User: What chemical problem does this site on a Flavobacteriaceae hydrolase pose for an antibody Fv?

Target: MEKNQVYHDTISNLRDEVLALSEFKLDHTEAALSYFEDRGYKVSELIPFIKDEIYELNVMKGEEHPLIPYASMTGGKMLINSIRLLNHKWIIANFSDGKYWGELLIGYEITEDEQLKFKLIDSFLYPTQ

Starting design: VH: EVQLVESGGGLVQPGGSLRLSCAASGFTLREYIMHWVRQAPGKGLEWVAATDPEHGLTTYADSVKGRFTISADTSKNTAYLQMNSLRAEDTAVYYCARYASTTTTYFLYWGQGTLVTVSS VL: DIQMTQSPSSLSASVGDRVTITCRASQSIDDFLAWYQQKPGKAPKLLIYSADNLQSGVPSRFSGSRSGTDFTLTISSLQPEDFATYYCQQYYSGLTFGQGTKVEIK

In silico complex, binder last:
């Protein structure tokens, strides 16, 4: 068994790395999982649903994105291109128009009548040189 | 009421320089993307440059990149276009313009324009 | 770069005529198209945004429409004050204008 010990050490190291990388993720935050599961939601299905609902905002008709408070300097549409659910209340997202980019902090809730609502909490644009 | 007033146009020789000003009133310039759009005599409209003063961003049309610099002085509520290495094809009326809102990208507000003539 | 091809380059019309002006985009631009009116010695004035939305204060005889990448500005009954040059502008990617259509009195 030296091979068995190497496998155990490798698995242990990977588990430690996963725990460190999983901080501030909804699906690895027990209290946040319990919040949704206690309300009858299956979090493994809820996460992709919420992400899809946010991505659908990119294709809504109109020049304004409902969650992005910045216009592009060269036309074009600012679009959300990366989403991470932090917990049962907050989402962090990246947005860009292909040349300039920034981040959004988004609040979300599922109401008692099962409506998903989003609210912009804060945002910024990265500076350029 | 939103107003934009350009100034600083005139006659300049090829290779010369000129600085245009766009004095804004009725809104806080720092909060809005400001643009320059030009129109050669008898020709159509051409976008030139934009600045986002709050976030320190600028962008330029390829035809002016490296020669023109857009800037803003938020304490004076004024945008500027520094034009260097001027060429005959830069002859135009220069308008400053602002988007309709902070989240839309079509122009609602325009100044009256200032004429730049590049000629020997 | 998205090219905007505007036609016709000029037209002659009488007061009361129905006038149509067309812009074609070189690729899809969604509804991200504006129409402007410009009179000699004046700045452009916004008429239509988002392809078919009338700007506040613009007379209802002006309207816009889209079919794919073809966009149309229509003046239902031309008035004396409508003799001007009209420009379309896309704002989907970059900010590019059509070449203009001059509407002249017949």
């Amino acid at each position: 068994m030296e091979k068995n010990q190497v496998y155990h050490d490798t698995i242990s190291n990977l588990r430690d790395e996963v725990l460190a990388l999983s901080e501030f993720k909804l699906d690895h935050t027990e209290a946040a999982l319990s919040y949704f599961e206690d309300r009858g939601y299956k979090v493994s299905e809820l996460i992709p649903f919420i992400k899809d609902e946010i991505y659908e905002l990119n294709v809504m008709k109109g020049e304004e994105h409902p969650l992005i408070p910045y216009a592009s300097m060269t036309g074009g549409k600012m679009l959300i291109n990366s989403i991470r659910l932090l917990n049962h209340k907050w989402i962090i997202a990246n947005f860009s128009d292909g040349k300039y980019w920034g981040e959004l902090l988004i609040g979300y809730e599922i109401t008692e009548d099962e409506q998903l609502k989003f609210k912009l909490i804060d945002s910024f644009l990265y500076p350029t040189q | 009421e939103v107003q934009l007033v350009e100034s600083g146009g005139g006659l300049v020789q090829p290779g010369g320089s000129l600085r245009l000003s766009c004095a804004a009133s009725g809104f806080t310039l720092r909060e809005y993307i400001m643009h320059w759009v030009r129109q050669a005599p008898g020709k159509g409209l051409e976008w030139v440059a934009a600045t986002d003063p709050e976030h320190g961003l600028t962008t330029y049309a390829d035809s002016v990149k490296g020669r023109f610099t857009i800037s803003a002085d938020t304490s004076k509520n004024t945008a500027y276009l520094q034009m260097n290495s001027l060429r005959a094809e830069d002859t135009a009326v220069y308008y400053c313009a602002r988007y309709a809102s902070t989240t839309t990208t079509y122009f609602l507000y325009w100044g009256q324009g200032t004429l730049v003539t590049v000629s020997s | 770069d998205i090219q905007m091809t505007q036609s016709p380059s000029s037209l002659s019309a009488s007061v009361g005529d129905r006038v149509t002006i067309t812009c074609r985009a070189s690729q899809s631009i969604d509804d991200f198209l504006a129409w402007y009116q410009q009179k000699p010695g004046k700045a452009p004035k916004l008429l239509i945004y988002s392809a078919d939305n009338l700007q506040s204060g613009v007379p209802s005889r002006f309207s816009g429409s889209r079919s794919g990448t073809d966009f149309t500005l229509t003046i239902s009954s031309l008035q004396p004050e409508d003799f001007a040059t009209y420009y379309c502008q896309q704002y989907y990617s970059g900010l590019t204008f059509g070449q203009g259509t001059k509407v002249e009195i017949k």

Model: The site is mostly loops, mixing hydrophobic side chains (Tyr70, Met73, Leu125) with charged ones (Glu63, Glu64, Lys99) and exposed backbone. A binder has to cover the greasy surface while compensating polar groups for the water they lose. All structures and binding outcomes here are computed estimates, untested by experiment.

Binder residues carry VH or VL, and unprefixed residues are the target's. Numbering is sequential along each chain.

User: Does the antibody bind better with VH Tyr99Phe?

Model: No, it is predicted to bind worse, so the starting design stays. VH Tyr99 rests against Ala71 and hydrogen-bonds to the backbone of Ser72 and Met73. Phenylalanine lacks the hydroxyl for those bonds, a plausible cause, though the variant cannot be placed reliably.

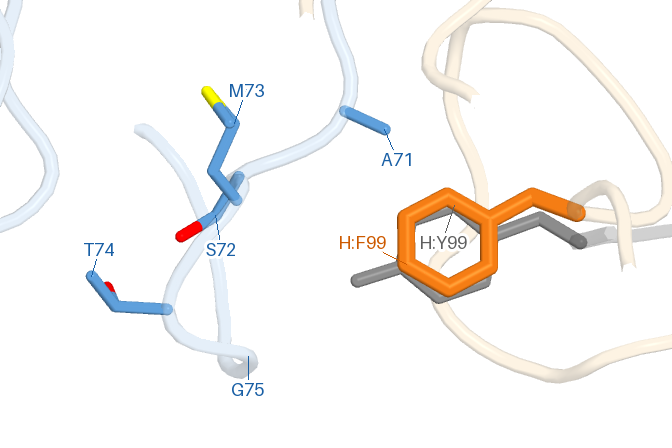
VH Tyr99Phe beside target residues Ala71 through Gly75, with the old side chain gray, the new one orange and the target blue. The close-ups each come from a single predicted structure, whose polar contacts are dashed; the text follows the consensus of the predictions, so the two can differ.

User: Should I expect VH His55Phe to boost binding?

Model: Yes, a boost is predicted, making this the best design so far. The histidine lies against Tyr70 and Leu125; phenylalanine keeps both and reaches Phe124. A less polar ring probably suits this hydrophobic patch.

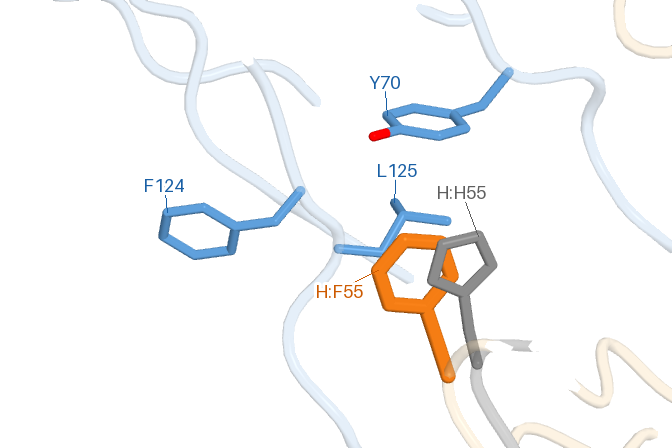
VH His55Phe with target Tyr70, Phe124 and Leu125.

User: Do VH Thr105Ser and VL Leu95Phe give the target a stronger partner than the best design so far?

Model: Yes, a stronger one is predicted, and both carry forward. VH Thr105 touches Ala71, Ser72 and Gly75; serine keeps only Gly75 but hydrogen-bonds to the Gly76 backbone. VL Leu95 merely grazes Met73 and Gly75, whereas phenylalanine lies across Met73, Thr74 and Gly75. VH Asp52 also meets Met73. Fuller packing and the new bond may both help, but their contributions cannot be separated.

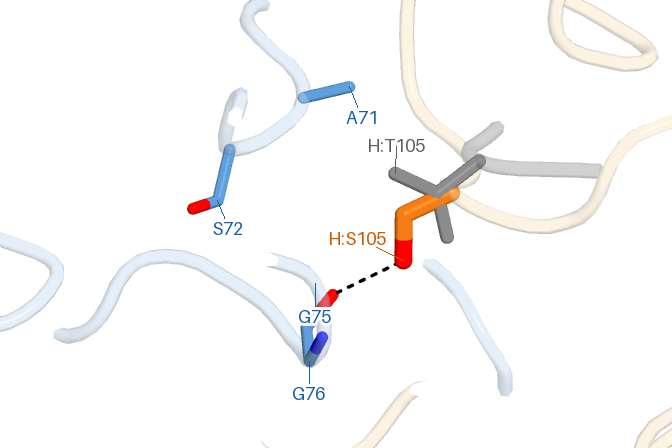
VH Thr105Ser with target Ala71, Ser72, Gly75 and Gly76.

User: Give me a call on VH Phe55Tyr with VH Leu57Ile: keep, cut, or indifferent?

Model: Cut; predicted binding worsens. Tyrosine retains Tyr70 and Leu125 but loses Phe124, while isoleucine trades Leu125 for Thr128. Elsewhere, VL Tyr49 gains Glu63 and VH Ala50 loses Met73. The added hydroxyl or the shifted branch may spoil the fit on the hydrophobic patch.

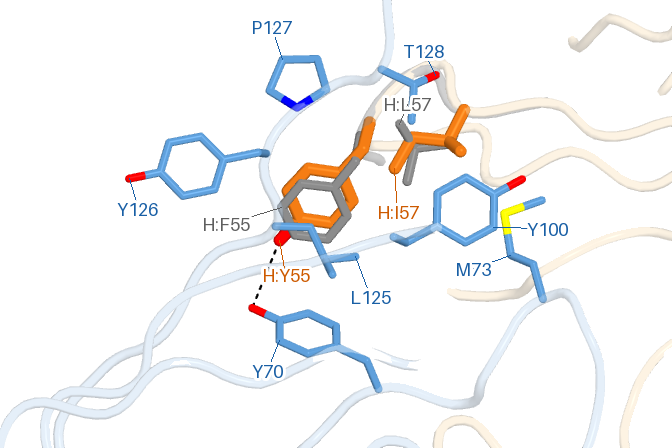
VH Phe55Tyr and VH Leu57Ile with target residues including Tyr70, Met73, Tyr100, Leu125, Pro127 and Thr128.

User: Is VH Thr58Tyr with VL Tyr91Ile an improvement or a regression?

Model: A predicted regression, so neither stays. VH position 58 bonds to Tyr100 through its backbone either way. VL Ile91 keeps the backbone bond to Gly76 but gives up tyrosine's packing and hydrogen bond with Glu63. VH Ser105 also loses Gly75 and Gly76. Depriving the Glu63 carboxylate of a donor is a likely cost, although the replacements are not isolated.

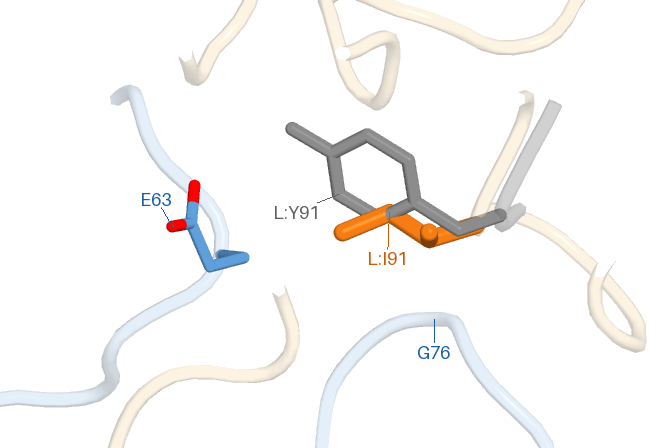
VL Tyr91Ile with target Glu63 and Gly76.

User: Does the antibody bind better with VH Thr51Ala and VL Phe95Ile?

Model: No, modelled binding is worse, and both are dropped. VH position 51 only brushes Met73 with either side chain. VL Ile95 holds Thr74 but misses Met73 and Gly75, which the ring covers. Among other shifts, VH Ile33 leaves Ala71 and VH Thr58 loses its bond to Tyr100. Thinner coverage of the Met73 loop may explain the decline.

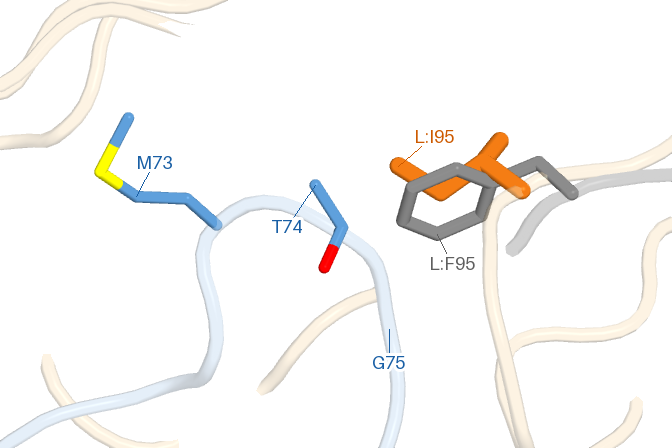
VL Phe95Ile with target Met73, Thr74 and Gly75.

User: Should I expect a boost from VH Ala50Val with VL Ser50Ile?

Model: No, expect a steep decline; neither is kept. Valine touches Met73 as alanine does. Isoleucine sits against Gly62 and Glu63 but cannot supply serine's hydrogen bond to Glu63. VH Phe55 loses Phe124, and VH Thr59 leaves Met73 and switches its hydrogen bond from Lys99 to Tyr100. These wider changes suggest that extra bulk at either position disturbs how the antibody sits.

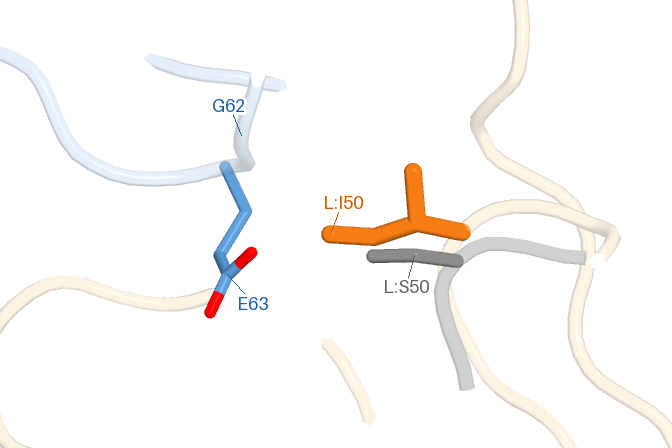
VL Ser50Ile with target Gly62 and Glu63.

User: Does VH Thr59Trp make a stronger partner than the best design so far?

Model: No, a far weaker one is predicted, so threonine stays. It fits against Met73 and Tyr100 and hydrogen-bonds to Lys99. Tryptophan may be too large for that space, but without a dependable model of the complex, its contacts are unknown.

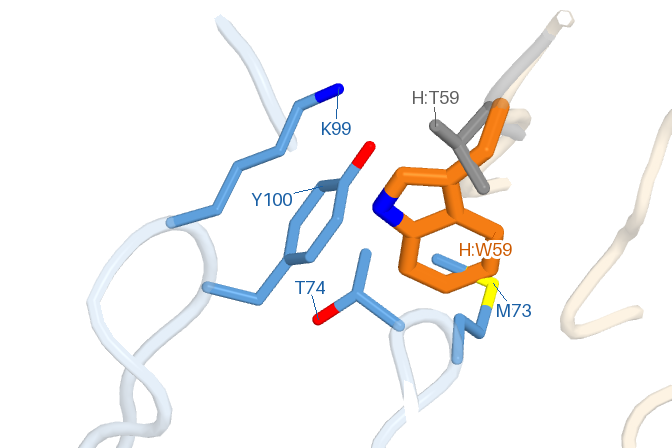
VH Thr59Trp laid onto the earlier design's pose, with target Met73, Thr74, Lys99 and Tyr100.

User: Keep, cut, or indifferent on VH Thr104Ile with VL Phe95Glu?

Model: Cut; predicted binding worsens sharply. VH Thr104 lies against Glu63 and Glu64, and VL Phe95 covers Met73 through Gly75. The new arrangement is too uncertain to read. Burying a charge beside Met73 could be costly, as could placing a hydrocarbon beside the glutamates.

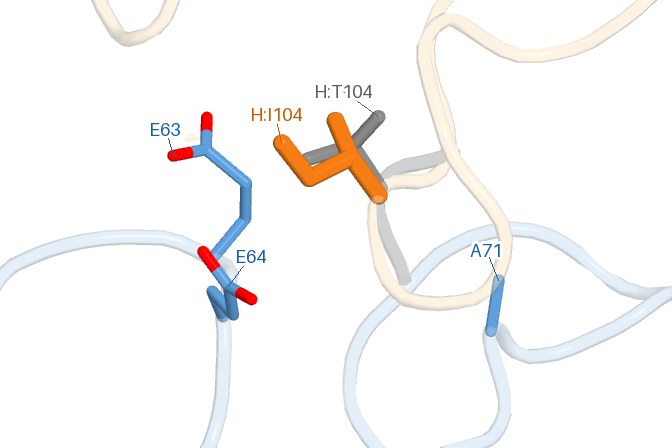
VH Thr104Ile with target Glu63, Glu64 and Ala71.

User: Is VH Asp52Phe with VH Thr102Gln an improvement or a regression?

Model: A predicted improvement, and it becomes the best design so far. Aspartate touches only Met73, while phenylalanine spans Tyr70, Met73 and Leu125. VH position 102 keeps its backbone bond with Ala71. Elsewhere, VL Asp31 gains a salt bridge to Lys61, while VH Ala50 loses Met73 and VH Ser105 loses Gly75. Exchanging a charge for a ring on hydrophobic surface plausibly helps, though glutamine may contribute too.

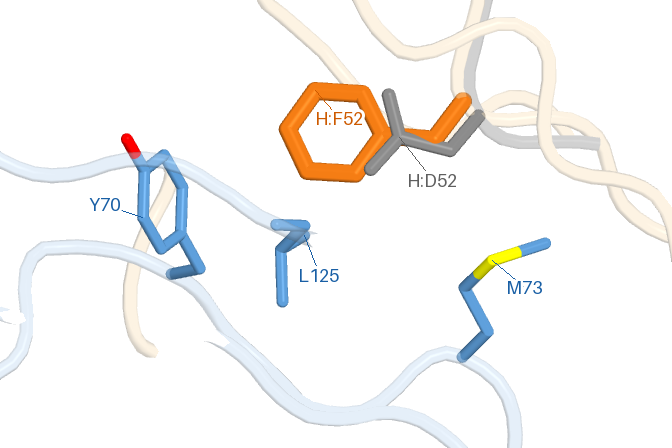
VH Asp52Phe with target Tyr70, Met73 and Leu125.

User: Does the antibody bind better with VL Asp31Tyr and VL Ser93Tyr?

Model: No, predicted binding is about the same, so neither is adopted. VL Tyr31 exchanges the salt bridge for packing against Lys61 and Gly62 and a hydrogen bond to the Gly62 backbone. VL Tyr93 settles onto Thr74, which serine hardly reaches, while VL Phe32 loses Glu63. Gains and losses may cancel.

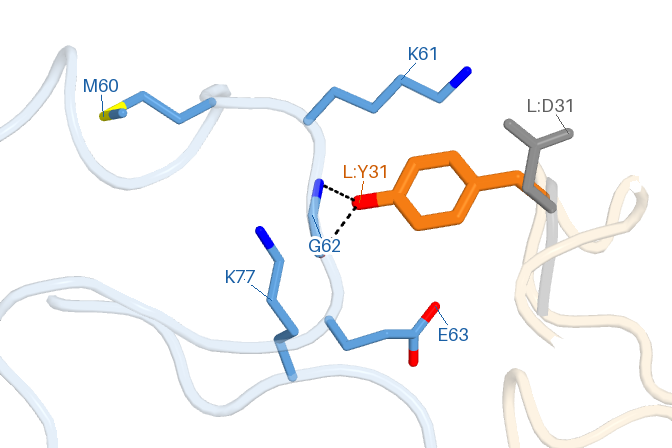
VL Asp31Tyr with target Met60 through Glu63 and Lys77.

User: Should I expect VH Ile33Leu with VL Phe32Tyr to boost binding?

Model: No, expect a decline; both are set aside. Leucine touches Ala71 and Met73 as isoleucine does, but VH Phe52 loses Met73. VL Tyr32 retains Glu63 and Gly76 and loses Lys77. Either loss of packing could matter, however conservative the replacements look.

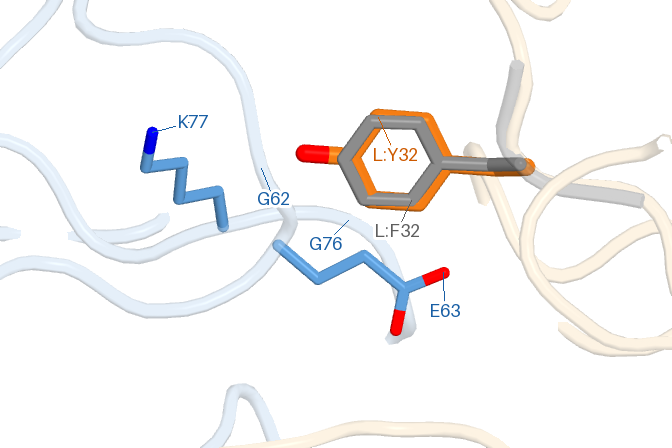
VL Phe32Tyr with target Gly62, Glu63, Gly76 and Lys77.

User: Do VH Phe55Trp and VL Gly94His give the target a stronger partner?

Model: No, an equivalent one is predicted, so the best design so far stands. Tryptophan covers Tyr70, Phe124 and Leu125 just as phenylalanine does. Histidine keeps glycine's backbone bond with Thr74 and adds packing there. The extra bulk appears tolerated without net benefit.

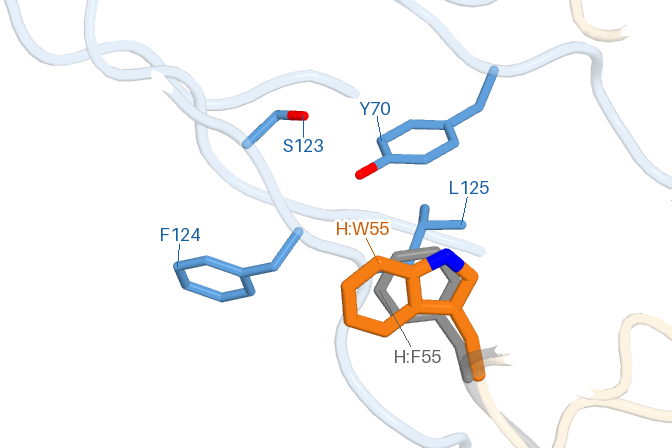
VH Phe55Trp with target Tyr70, Ser123, Phe124 and Leu125.

User: What is your call on VH Thr103Lys: keep, cut, or indifferent?

Model: Indifferent; computed binding is flat, and threonine stays. Both side chains touch Glu64 and Pro69, but lysine hydrogen-bonds to the His65 backbone instead of Glu64, and no salt bridge appears. VL Phe32 loses Glu63 and VL Tyr92 loses its backbone bond with Gly76. The contacts do not explain why these losses carry no net cost.

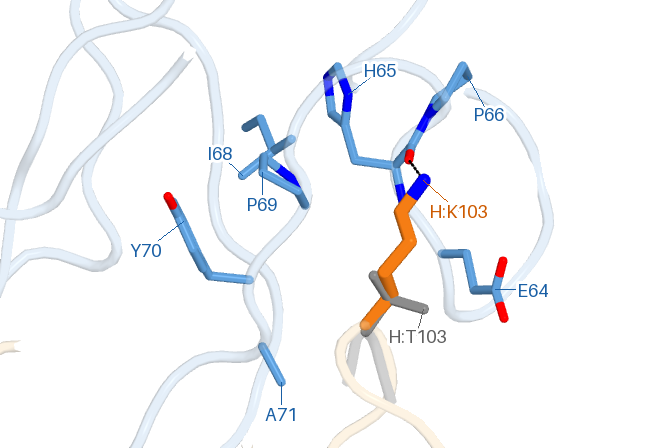
VH Thr103Lys with target residues including Glu64, His65 and Pro69.

User: Which design is best overall, and what does this target want?

Model: The best carries VH Asp52Phe, VH His55Phe, VH Thr102Gln, VH Thr105Ser and VL Leu95Phe. It is predicted to bind far better than the start, with a confidently modelled interface.

Final design: VH: EVQLVESGGGLVQPGGSLRLSCAASGFTLREYIMHWVRQAPGKGLEWVAATFPEFGLTTYADSVKGRFTISADTSKNTAYLQMNSLRAEDTAVYYCARYASQTTSYFLYWGQGTLVTVSS VL: DIQMTQSPSSLSASVGDRVTITCRASQSIDDFLAWYQQKPGKAPKLLIYSADNLQSGVPSRFSGSRSGTDFTLTISSLQPEDFATYYCQQYYSGFTFGQGTKVEIK

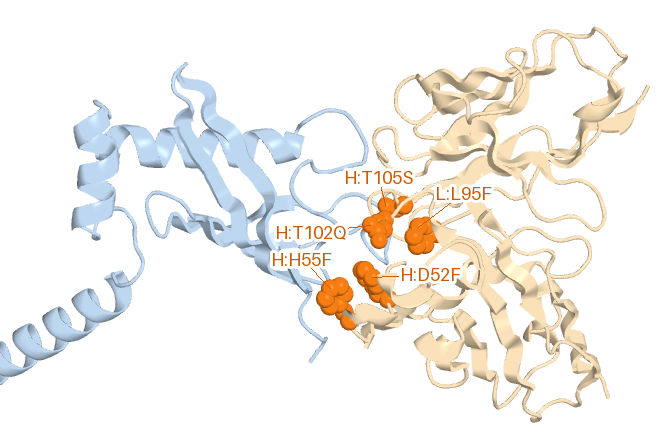
The whole final complex, with the target pale blue, the binder pale orange and side chains that differ from the start as orange spheres.

The predictions favor aromatic rings on the hydrophobic surface: VH Phe52 and VH Phe55 over Tyr70 and Leu125, and VL Phe95 across Met73 through Gly75. Only the gain from VH Phe55 is isolated, and tryptophan seems tolerated there. VH Ile33 and VH Leu57 add aliphatic packing around Met73.

They also favor hydroxyls facing polar groups: VH Tyr99 and VH Ser105 at the loop backbone, compact VH Thr59 at Lys99, and VL Ser50 and VL Tyr91 at Glu63. Backbone bonds to Ala71, Thr74 and Gly76 complete the fit.

They disfavor removing the hydroxyl of VH Tyr99 or putting tryptophan at VH position 59. Paired replacements suggest, less certainly, avoiding isoleucine in place of the Glu63 donors, a smaller or charged side chain at VL position 95, and tyrosine in place of VH Phe55 or VL Phe32.